Interviewer: The target is an ABC transporter permease, or possibly one domain of it: MTTAIDIQNYLPHRAPMLMVDLILNLDANFVETIFLIKEDNIFVNNGIFIEAGLIENTAQTCSSIVGKKYFFDENGTENENINVIGFISALKNLKIHSLPKVNDTIITKANLVSKFVGDDYTLCTMSCESLLDDKILLECEINLFIQKTISTIT

The starting nanobody, numbered sequentially along its chain, is: QVQLVESGGGLVQAGGSLTLSCVASGRTSHIFSMGWFRQAPGKEREFVAAINLLDGTTNYADSVKGRFTISRDDAKNTVYLQMNSLKPEETAVYYCAAAMRLKLLTEPETYKYWGQGTQVTVSS

The two are predicted to dock like this:
Amino acid sequence: MTTAIDIQNYLPHRAPMLMVDLILNLDANFVETIFLIKEDNIFVNNGIFIEAGLIENTAQTCSSIVGKKYFFDENGTENENINVIGFISALKNLKIHSLPKVNDTIITKANLVSKFVGDDYTLCTMSCESLLDDKILLECEINLFIQKTISTIT
Amino acid sequence: QVQLVESGGGLVQAGGSLTLSCVASGRTSHIFSMGWFRQAPGKEREFVAAINLLDGTTNYADSVKGRFTISRDDAKNTVYLQMNSLKPEETAVYYCAAAMRLKLLTEPETYKYWGQGTQVTVSS
């Protein structure tokens, strides 16, 4: 059986923009998440979870590899003055084979391909796929840019 | 691949009890729900009970509520069905099923993996 981790300890996203439920597996180079598609989800249109929702789910899955370090302090407390910008800087080789529907449960996997840590930023390249019943829904490569320091408080 | 093996079926008198076990083996990391279905001769397979393995919530067919209990032992990858106050019409082959899904657990189509079944016979 699976041991799951609450995503809210790894990402600051909350309803209605939270597009991941639990972390199933996480290590330095790999993350795997589960998400139940609910009827009231903001990306559901006519019972279908649209492309933007799948992409957001994938981005949040990818961000959780590094998110705890950037979004939470040493005690696990969410940083009240978030001084981190994180965004997708590239989305490559995107293929969406089908879209899931309300009540579907999707698994999203991301592997860290490369990580560059600069003075004030981190650039990650992630290889990603989303699955429904072991069938691939989405596959892509994502570059994440994570920058701290827009507003420093000392 | 996931394999499911049921055990604990047999002959019991009406009003009696049985406990069914289902052991899951193989690649079980993506099994998020497990359930029990039954099929009497000449009838369609029907839902009995299900359990969400992530949060422990349970779902029961109306005909068994209060008499049957589904439970689990995560360390043994095993799900149980405790059946009390059995009735002759509950004579059937009982199937264990496993799903990679968290919703629509009363529907057989939700479940990807199925056991071979275990016979339960309830005598009058």
């Amino acid at each position: 059986m699976t041991t799951a981790i609450d995503i809210q300890n790894y990402l600051p996203h909350r309803a209605p923009m939270l597009m991941v439920d639990l972390i199933l597996n996480l290590d330095a180079n790999f993350v795997e998440t589960i998400f139940l598609i609910k009827e009231d989800n903001i990306f559901v249109n006519n019972g279908i979870f649209i492309e933007a929702g799948l992409i957001e789910n994938t981005a949040q899955t990818c961000s959780s590899i590094v998110g705890k370090k950037y979004f939470f302090d040493e005690n696990g407390t969410e940083n009240e003055n978030i001084n981190v910008i994180g965004f997708i800087s590239a989305l490559k080789n995107l293929k969406i084979h089908s879209l899931p529907k309300v009540n579907d449960t999707i698994i999203t996997k991301a592997n860290l391909v490369s990580k560059f840590v600069g003075d004030d930023y981190t650039l990650c390249t992630m290889s990603c796929e989303s699955l429904l019943d072991d069938k691939i829904l989405l596959e892509c490569e994502i570059n994440l840019f994570i920058q701290k320091t827009i507003s420093t408080i000392t | 691949q996931v394999q499911l093996v049921e055990s604990g079926g047999g002959l019991v008198q009406a009003g009696g009890s049985l406990t069914l076990s289902c052991v899951a083996s193989g690649r079980t990391s993506h099994i998020f729900s497990m359930g029990w279905f039954r099929q009497a001769p000449g009838k369609e397979r029907e839902f009995v009970a299900a359990i969400n393995l992530l949060d422990g919530t349970t779902n029961y067919a109306d005909s068994v509520k209060g008499r049957f209990t589904i439970s689990r032992d995560d360390a043994k990858n095993t799900v149980y069905l405790q059946m009390n106050s059995l009735k002759p019409e509950e004579t059937a082959v009982y199937y264990c099923a496993a799903a990679m899904r968290l919703k629509l657990l009363t529907e057989p189509e939700t479940y990807k993996y199925w056991g071979q079944g275990t016979q339960v016979t309830v005598s009058s």

Designer: All structures and effects here come from computation, not from experiment.

Interviewer: In the binder's CDR3, M100 packs against the target's D133 and D134. Does M100R hurt or help binding?

Designer: It is predicted to hurt badly. Arginine forms a salt bridge with D134, but the methionine's packing is lost. That fit seems to matter more than matching the charge.

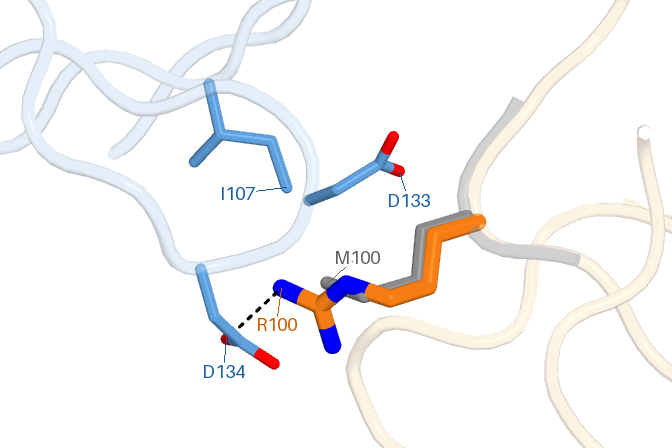
M100R near target I107, D133 and D134, with the old side chain gray, the new one orange and target residues blue. Here and below, any dashes link polar atoms that lie close in one sampled model; the text follows the consensus of the predictions, so the two can differ.

Interviewer: CDR1's F32 rests on target L24, I34 and I107, while CDR3's L102 packs on target T105 and hydrogen-bonds to it through the backbone. Up, down or flat for F32R/L102S?

Designer: Far down, in the prediction, with no reliable pose. Putting charge on a hydrophobic patch and shortening the leucine could each be responsible.

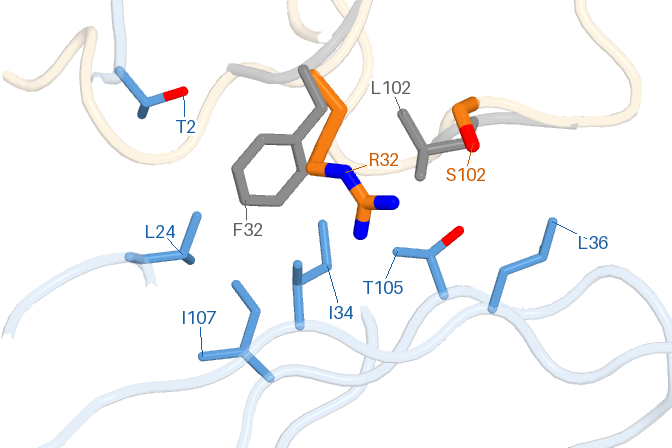
F32R/L102S overlaid on the parent's pose, near target L24, I34, T105 and I107.

Interviewer: CDR2's L54 grazes target T2, L22 and I34, and M100 lies against the aspartates. What would you expect from L54I/M100I?

Designer: Probably much weaker binding. The model cannot place this mutant confidently. A branched isoleucine may not fit where flexible methionine does, though the mutations aren't separated.

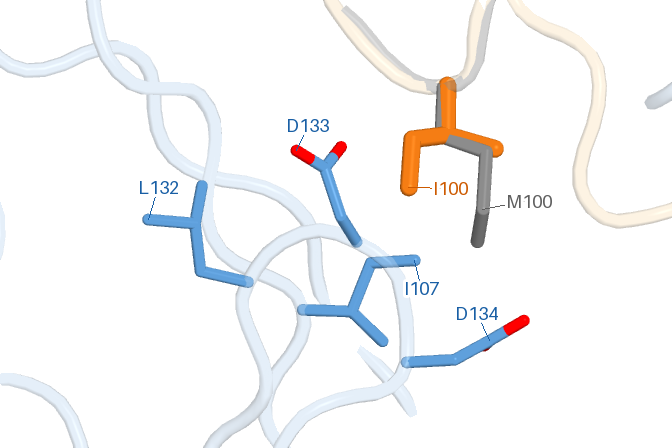
M100I overlaid on the parent's pose, near target L132, D133 and D134.

Interviewer: Would M100F alone, at that same contact with target D133 and D134, bind better or worse?

Designer: Much worse, the model suggests, with no dependable pose. Hydrophobicity is apparently not enough, and the site may need methionine's slender shape.

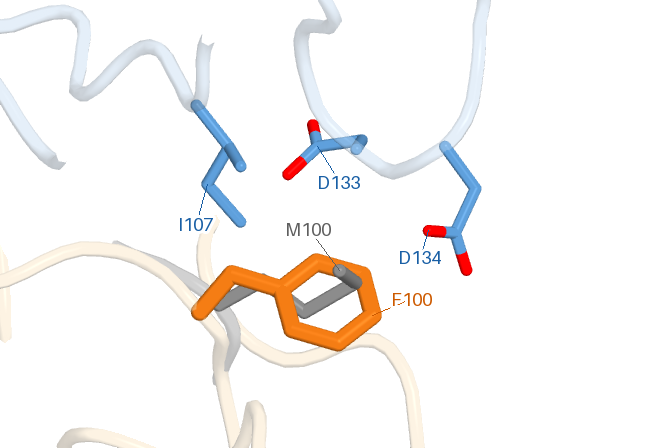
M100F overlaid on the parent's pose, near target I107, D133 and D134.

Interviewer: L53 in CDR2 packs on the target's M1. Does L53R hurt or help?

Designer: It hurts greatly in the prediction, and no convincing complex emerges. A charged group is probably a poor partner for that nonpolar methionine.

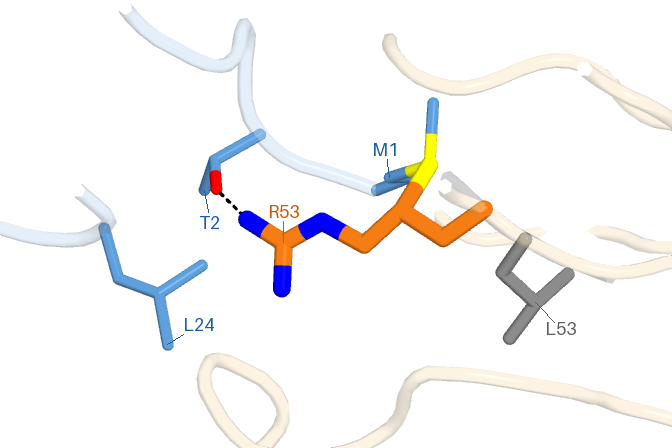
L53R near target M1, T2 and L24.

Interviewer: K103 in CDR3 lies against target L36 and N103. Which way does K103A move binding?

Designer: Up, as modelled, and this becomes the parent. Alanine only brushes the target, but binder R101 now packs on T105 and L102 on L36. Binder N77 loses its hydrogen bond to M1, and L104 its packing on N103. Removing the long lysine may let the neighbouring residues settle closer.

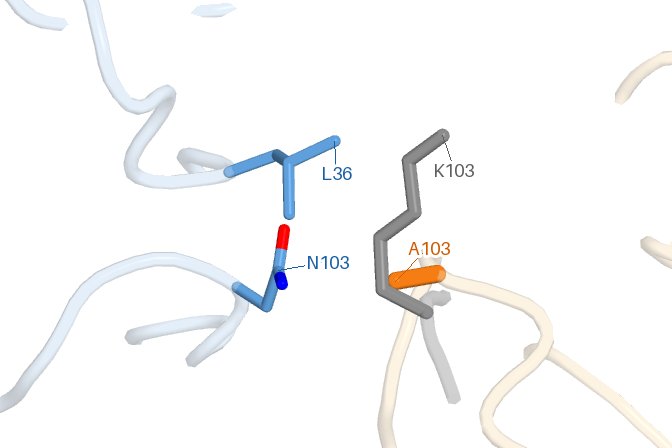
K103A near target L36 and N103.

Interviewer: What do you expect of F32W, where phenylalanine covers target L24, I34 and I107?

Designer: Probably a large loss of binding, with the pose left uncertain. Tryptophan is hydrophobic too, but likely too bulky for this patch.

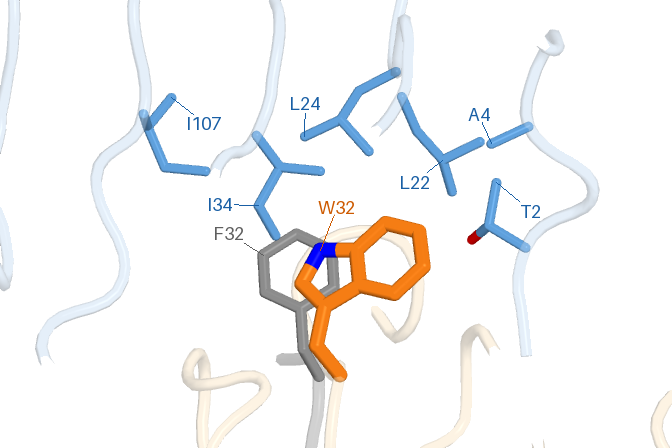
F32W near target L24, I34 and I107.

Interviewer: L102 now touches target I34, L36 and T105, and CDR3's Y113 just reaches target D134. Is L102F/Y113F better or worse?

Designer: Far worse, by prediction, without a trustworthy pose. A ring at 102 may disturb the backbone hydrogen bond to T105, but the lost tyrosine hydroxyl could also matter.

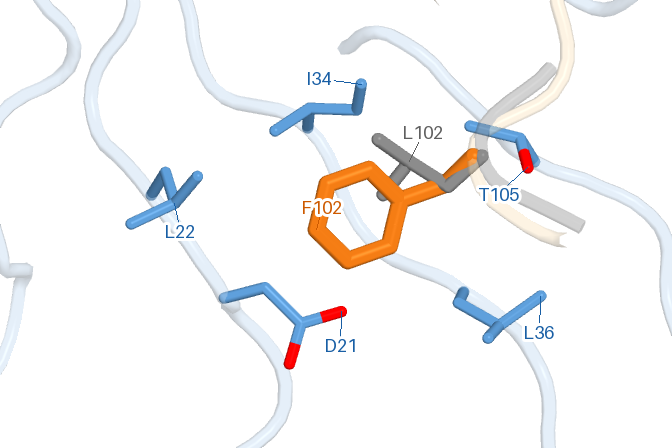
L102F near target I34, L36 and T105.

Interviewer: CDR3's L105 packs on target N103. Does L105R hurt or help?

Designer: It is predicted to hurt. Arginine still packs on N103, while over in CDR1, H30 stops packing on target E32. The local contacts don't explain the loss.

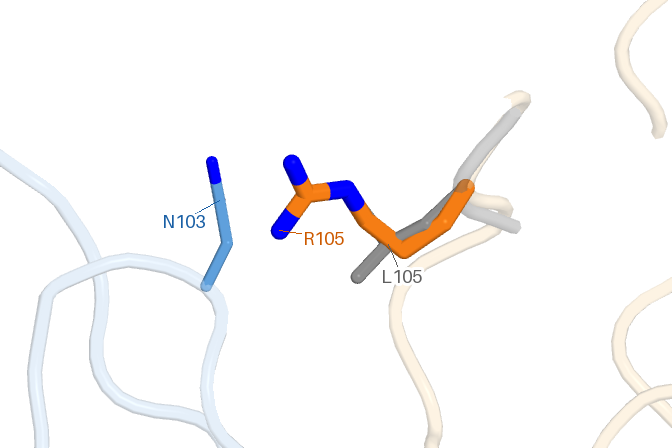
L105R beside target N103.

Interviewer: With F32 on the target's hydrophobic patch and L105 on its N103, is F32T/L105N up, down or flat?

Designer: Sharply down in the model, which settles on no pose. Both side chains become smaller and polar, so lost nonpolar packing at either site is plausible.

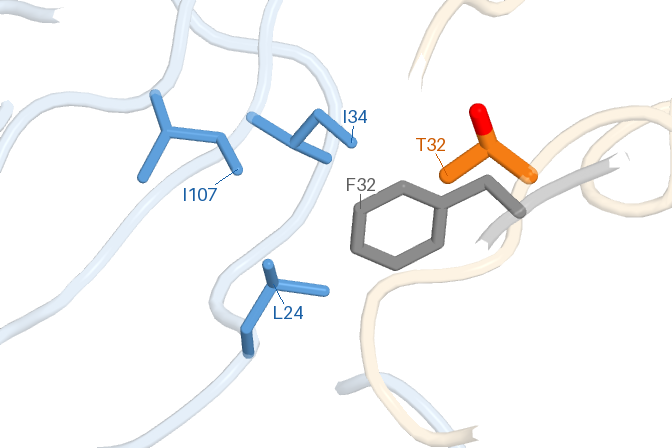
F32T near target L24, I34 and I107.

Interviewer: F32Y adds a hydroxyl to the ring lying on target L24, I34 and I107. What should that do?

Designer: Probably weaken binding considerably. Tyrosine keeps those contacts, but binder H30 loses its hydrogen bond to E32 and its packing on E32 and I107. Accommodating the hydroxyl may displace the histidine.

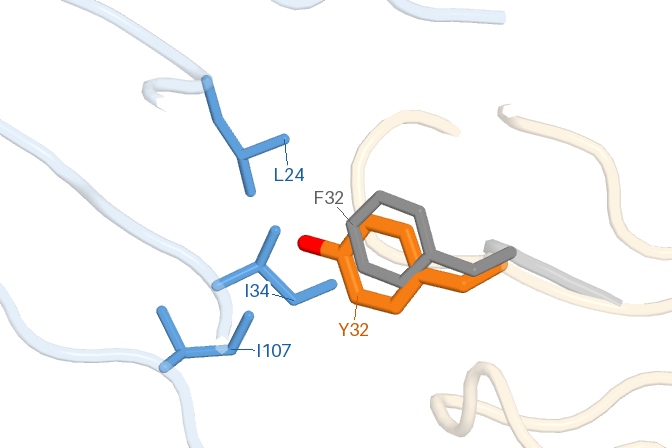
F32Y near target L24, I34 and I107.

Interviewer: H30 holds target E32 and I107, and A103 skims target L36, N103 and T105. Would H30N/A103K bind better or worse?

Designer: Much worse, as computed. Asparagine hydrogen-bonds to D134 instead of E32. Lysine again packs on L36 and N103, and the contacts that R101 and L102 gained with alanine disappear. Restoring lysine likely explains part of the drop, and losing histidine may add to it.

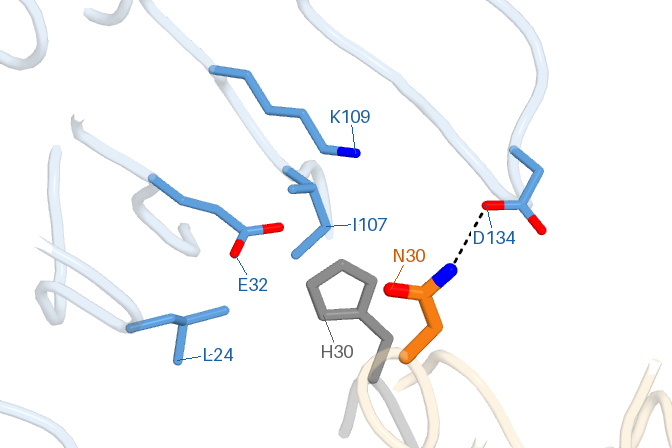
H30N near target E32, I107 and D134.

Interviewer: F32 sits on target L24, I34 and I107, and L54 lightly touches target T2 and L22. Does F32L/L54T hurt or help?

Designer: It is predicted to help, giving a new parent that also retains K103A. L32 packs on L24 and I34, and T54 on L22. Binder H30 gains a hydrogen bond to D134, and A103 and L104 pack on N103, although R101 and L102 lose some packing. Smaller side chains may let the binder reseat, but neither mutation can take sole credit.

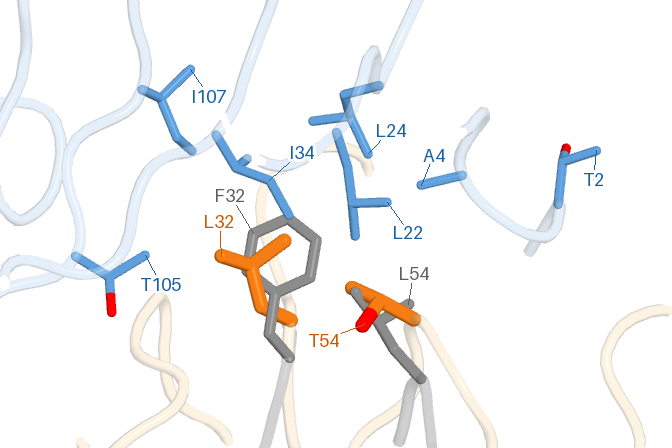
F32L/L54T near target L22, L24 and I34.

Interviewer: CDR3's L104 now rests on target N103. Up, down or flat for L104G?

Designer: The prediction is steeply down. Glycine makes no lasting contact, and new hydrogen bonds from binder I31 and N77 to target T2 and M1 don't compensate. The loop probably loses both packing and rigidity.

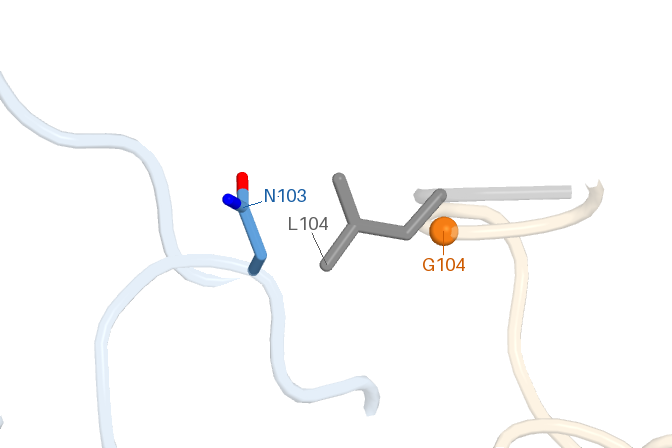
L104G beside target N103.

Interviewer: L32 packs on target L24 and I34, and L102 holds target T105. What would you expect of L32F/L102I?

Designer: Probably far weaker binding, with no credible pose. Earlier parents accommodate phenylalanine, so I suspect isoleucine's branching next to the hydrogen-bonding backbone, though it isn't tested alone.

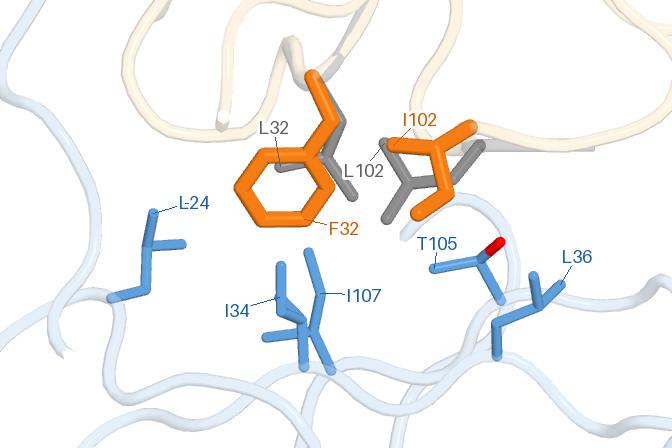
L32F/L102I overlaid on the parent's pose, near target L24, I34, L36 and T105.

Interviewer: T54 packs on target L22. Is T54Y better or worse?

Designer: Far worse, according to the model. Tyrosine still touches L22, and binder H30 and L102 gain some packing. But hydrogen bonds from H30 to D134 and from binder K112 to D133 vanish, as does L104's packing on N103. The large ring may shift the whole binder.

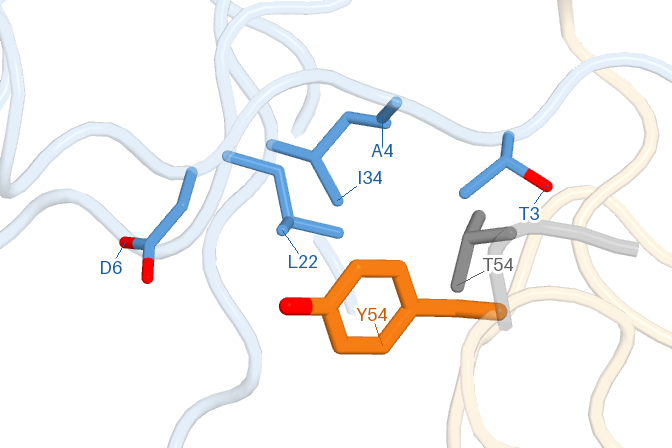
T54Y near target A4, L22 and I34.

Interviewer: And does T54I, at the same contact with target L22, hurt or help?

Designer: Neither. Predicted binding is about the same, so the parent keeps threonine. Isoleucine packs on I34 instead, suggesting that modest size matters more here than a hydroxyl. It also points to M100I as the likelier problem in L54I/M100I.

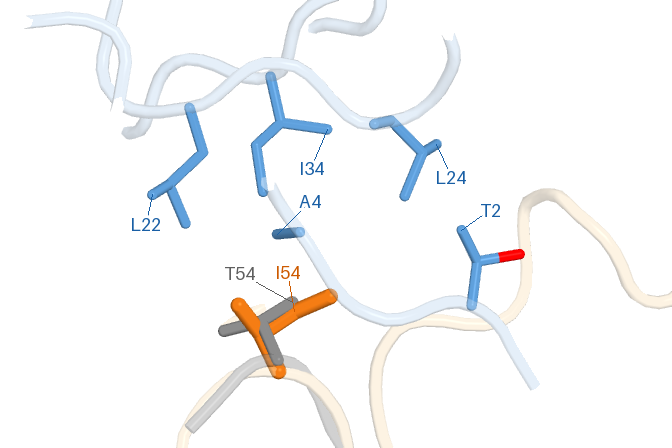
T54I near target L22, L24 and I34.

Interviewer: L53 packs on target M1, and L104 on target N103. Which way does L53A/L104K go?

Designer: A long way down, in the prediction. Alanine hardly reaches M1, while lysine still packs on N103. The lost methionine contact is a plausible cause, but the added charge may contribute.

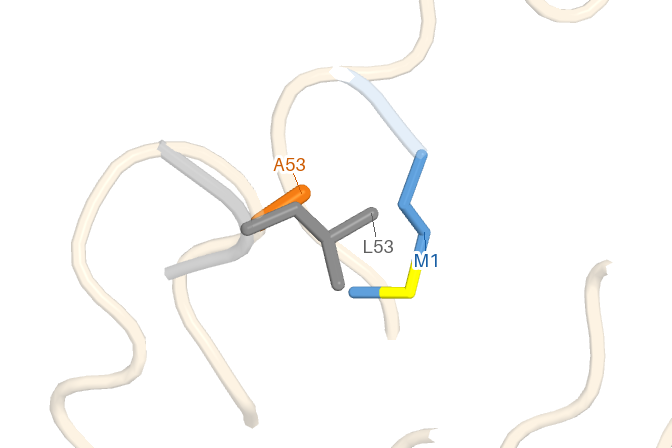
L53A beside target M1.

Interviewer: Which design comes out best overall?

Designer: F32L/L54T/K103A, which has a confidently modelled interface and is predicted to bind far better than the start: QVQLVESGGGLVQAGGSLTLSCVASGRTSHILSMGWFRQAPGKEREFVAAINLTDGTTNYADSVKGRFTISRDDAKNTVYLQMNSLKPEETAVYYCAAAMRLALLTEPETYKYWGQGTQVTVSS

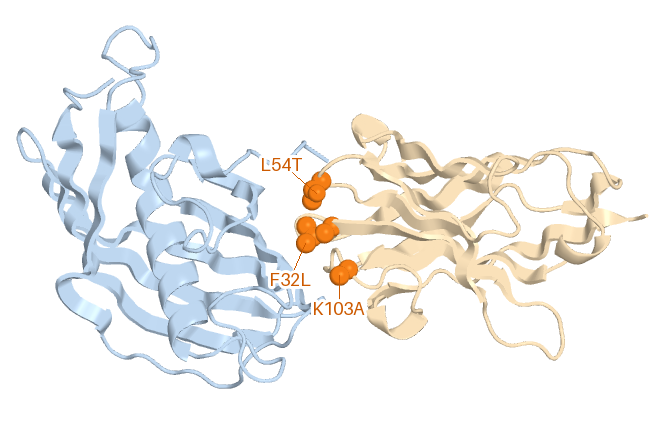
The final complex, with the target pale blue, the binder pale orange and side chains that differ from the start as orange spheres.

Interviewer: So what does this target want from a binder?

Designer: The predictions favor compact packing surrounded by polar contacts. In CDR1, that means leucine at 32 on target L24 and I34, with H30 hydrogen-bonding to target E32 and D134. In CDR2, they favor L53 on target M1, which framework D74 also touches, and threonine or isoleucine at 54.

In CDR3, they favor flexible M100 against target D133 and D134, and L102 with its backbone bonded to target T105. Position 103 does better as alanine than lysine, with leucines at 104 and 105. R101's salt bridges to target D104 and D133 and K112's hydrogen bond to D133 persist, though neither residue is mutated.

They disfavor tryptophan or tyrosine at 32, tyrosine at 54, phenylalanine at 100 and glycine at 104. They also disfavor replacing hydrophobic contact residues with arginine, even beside the target's aspartates.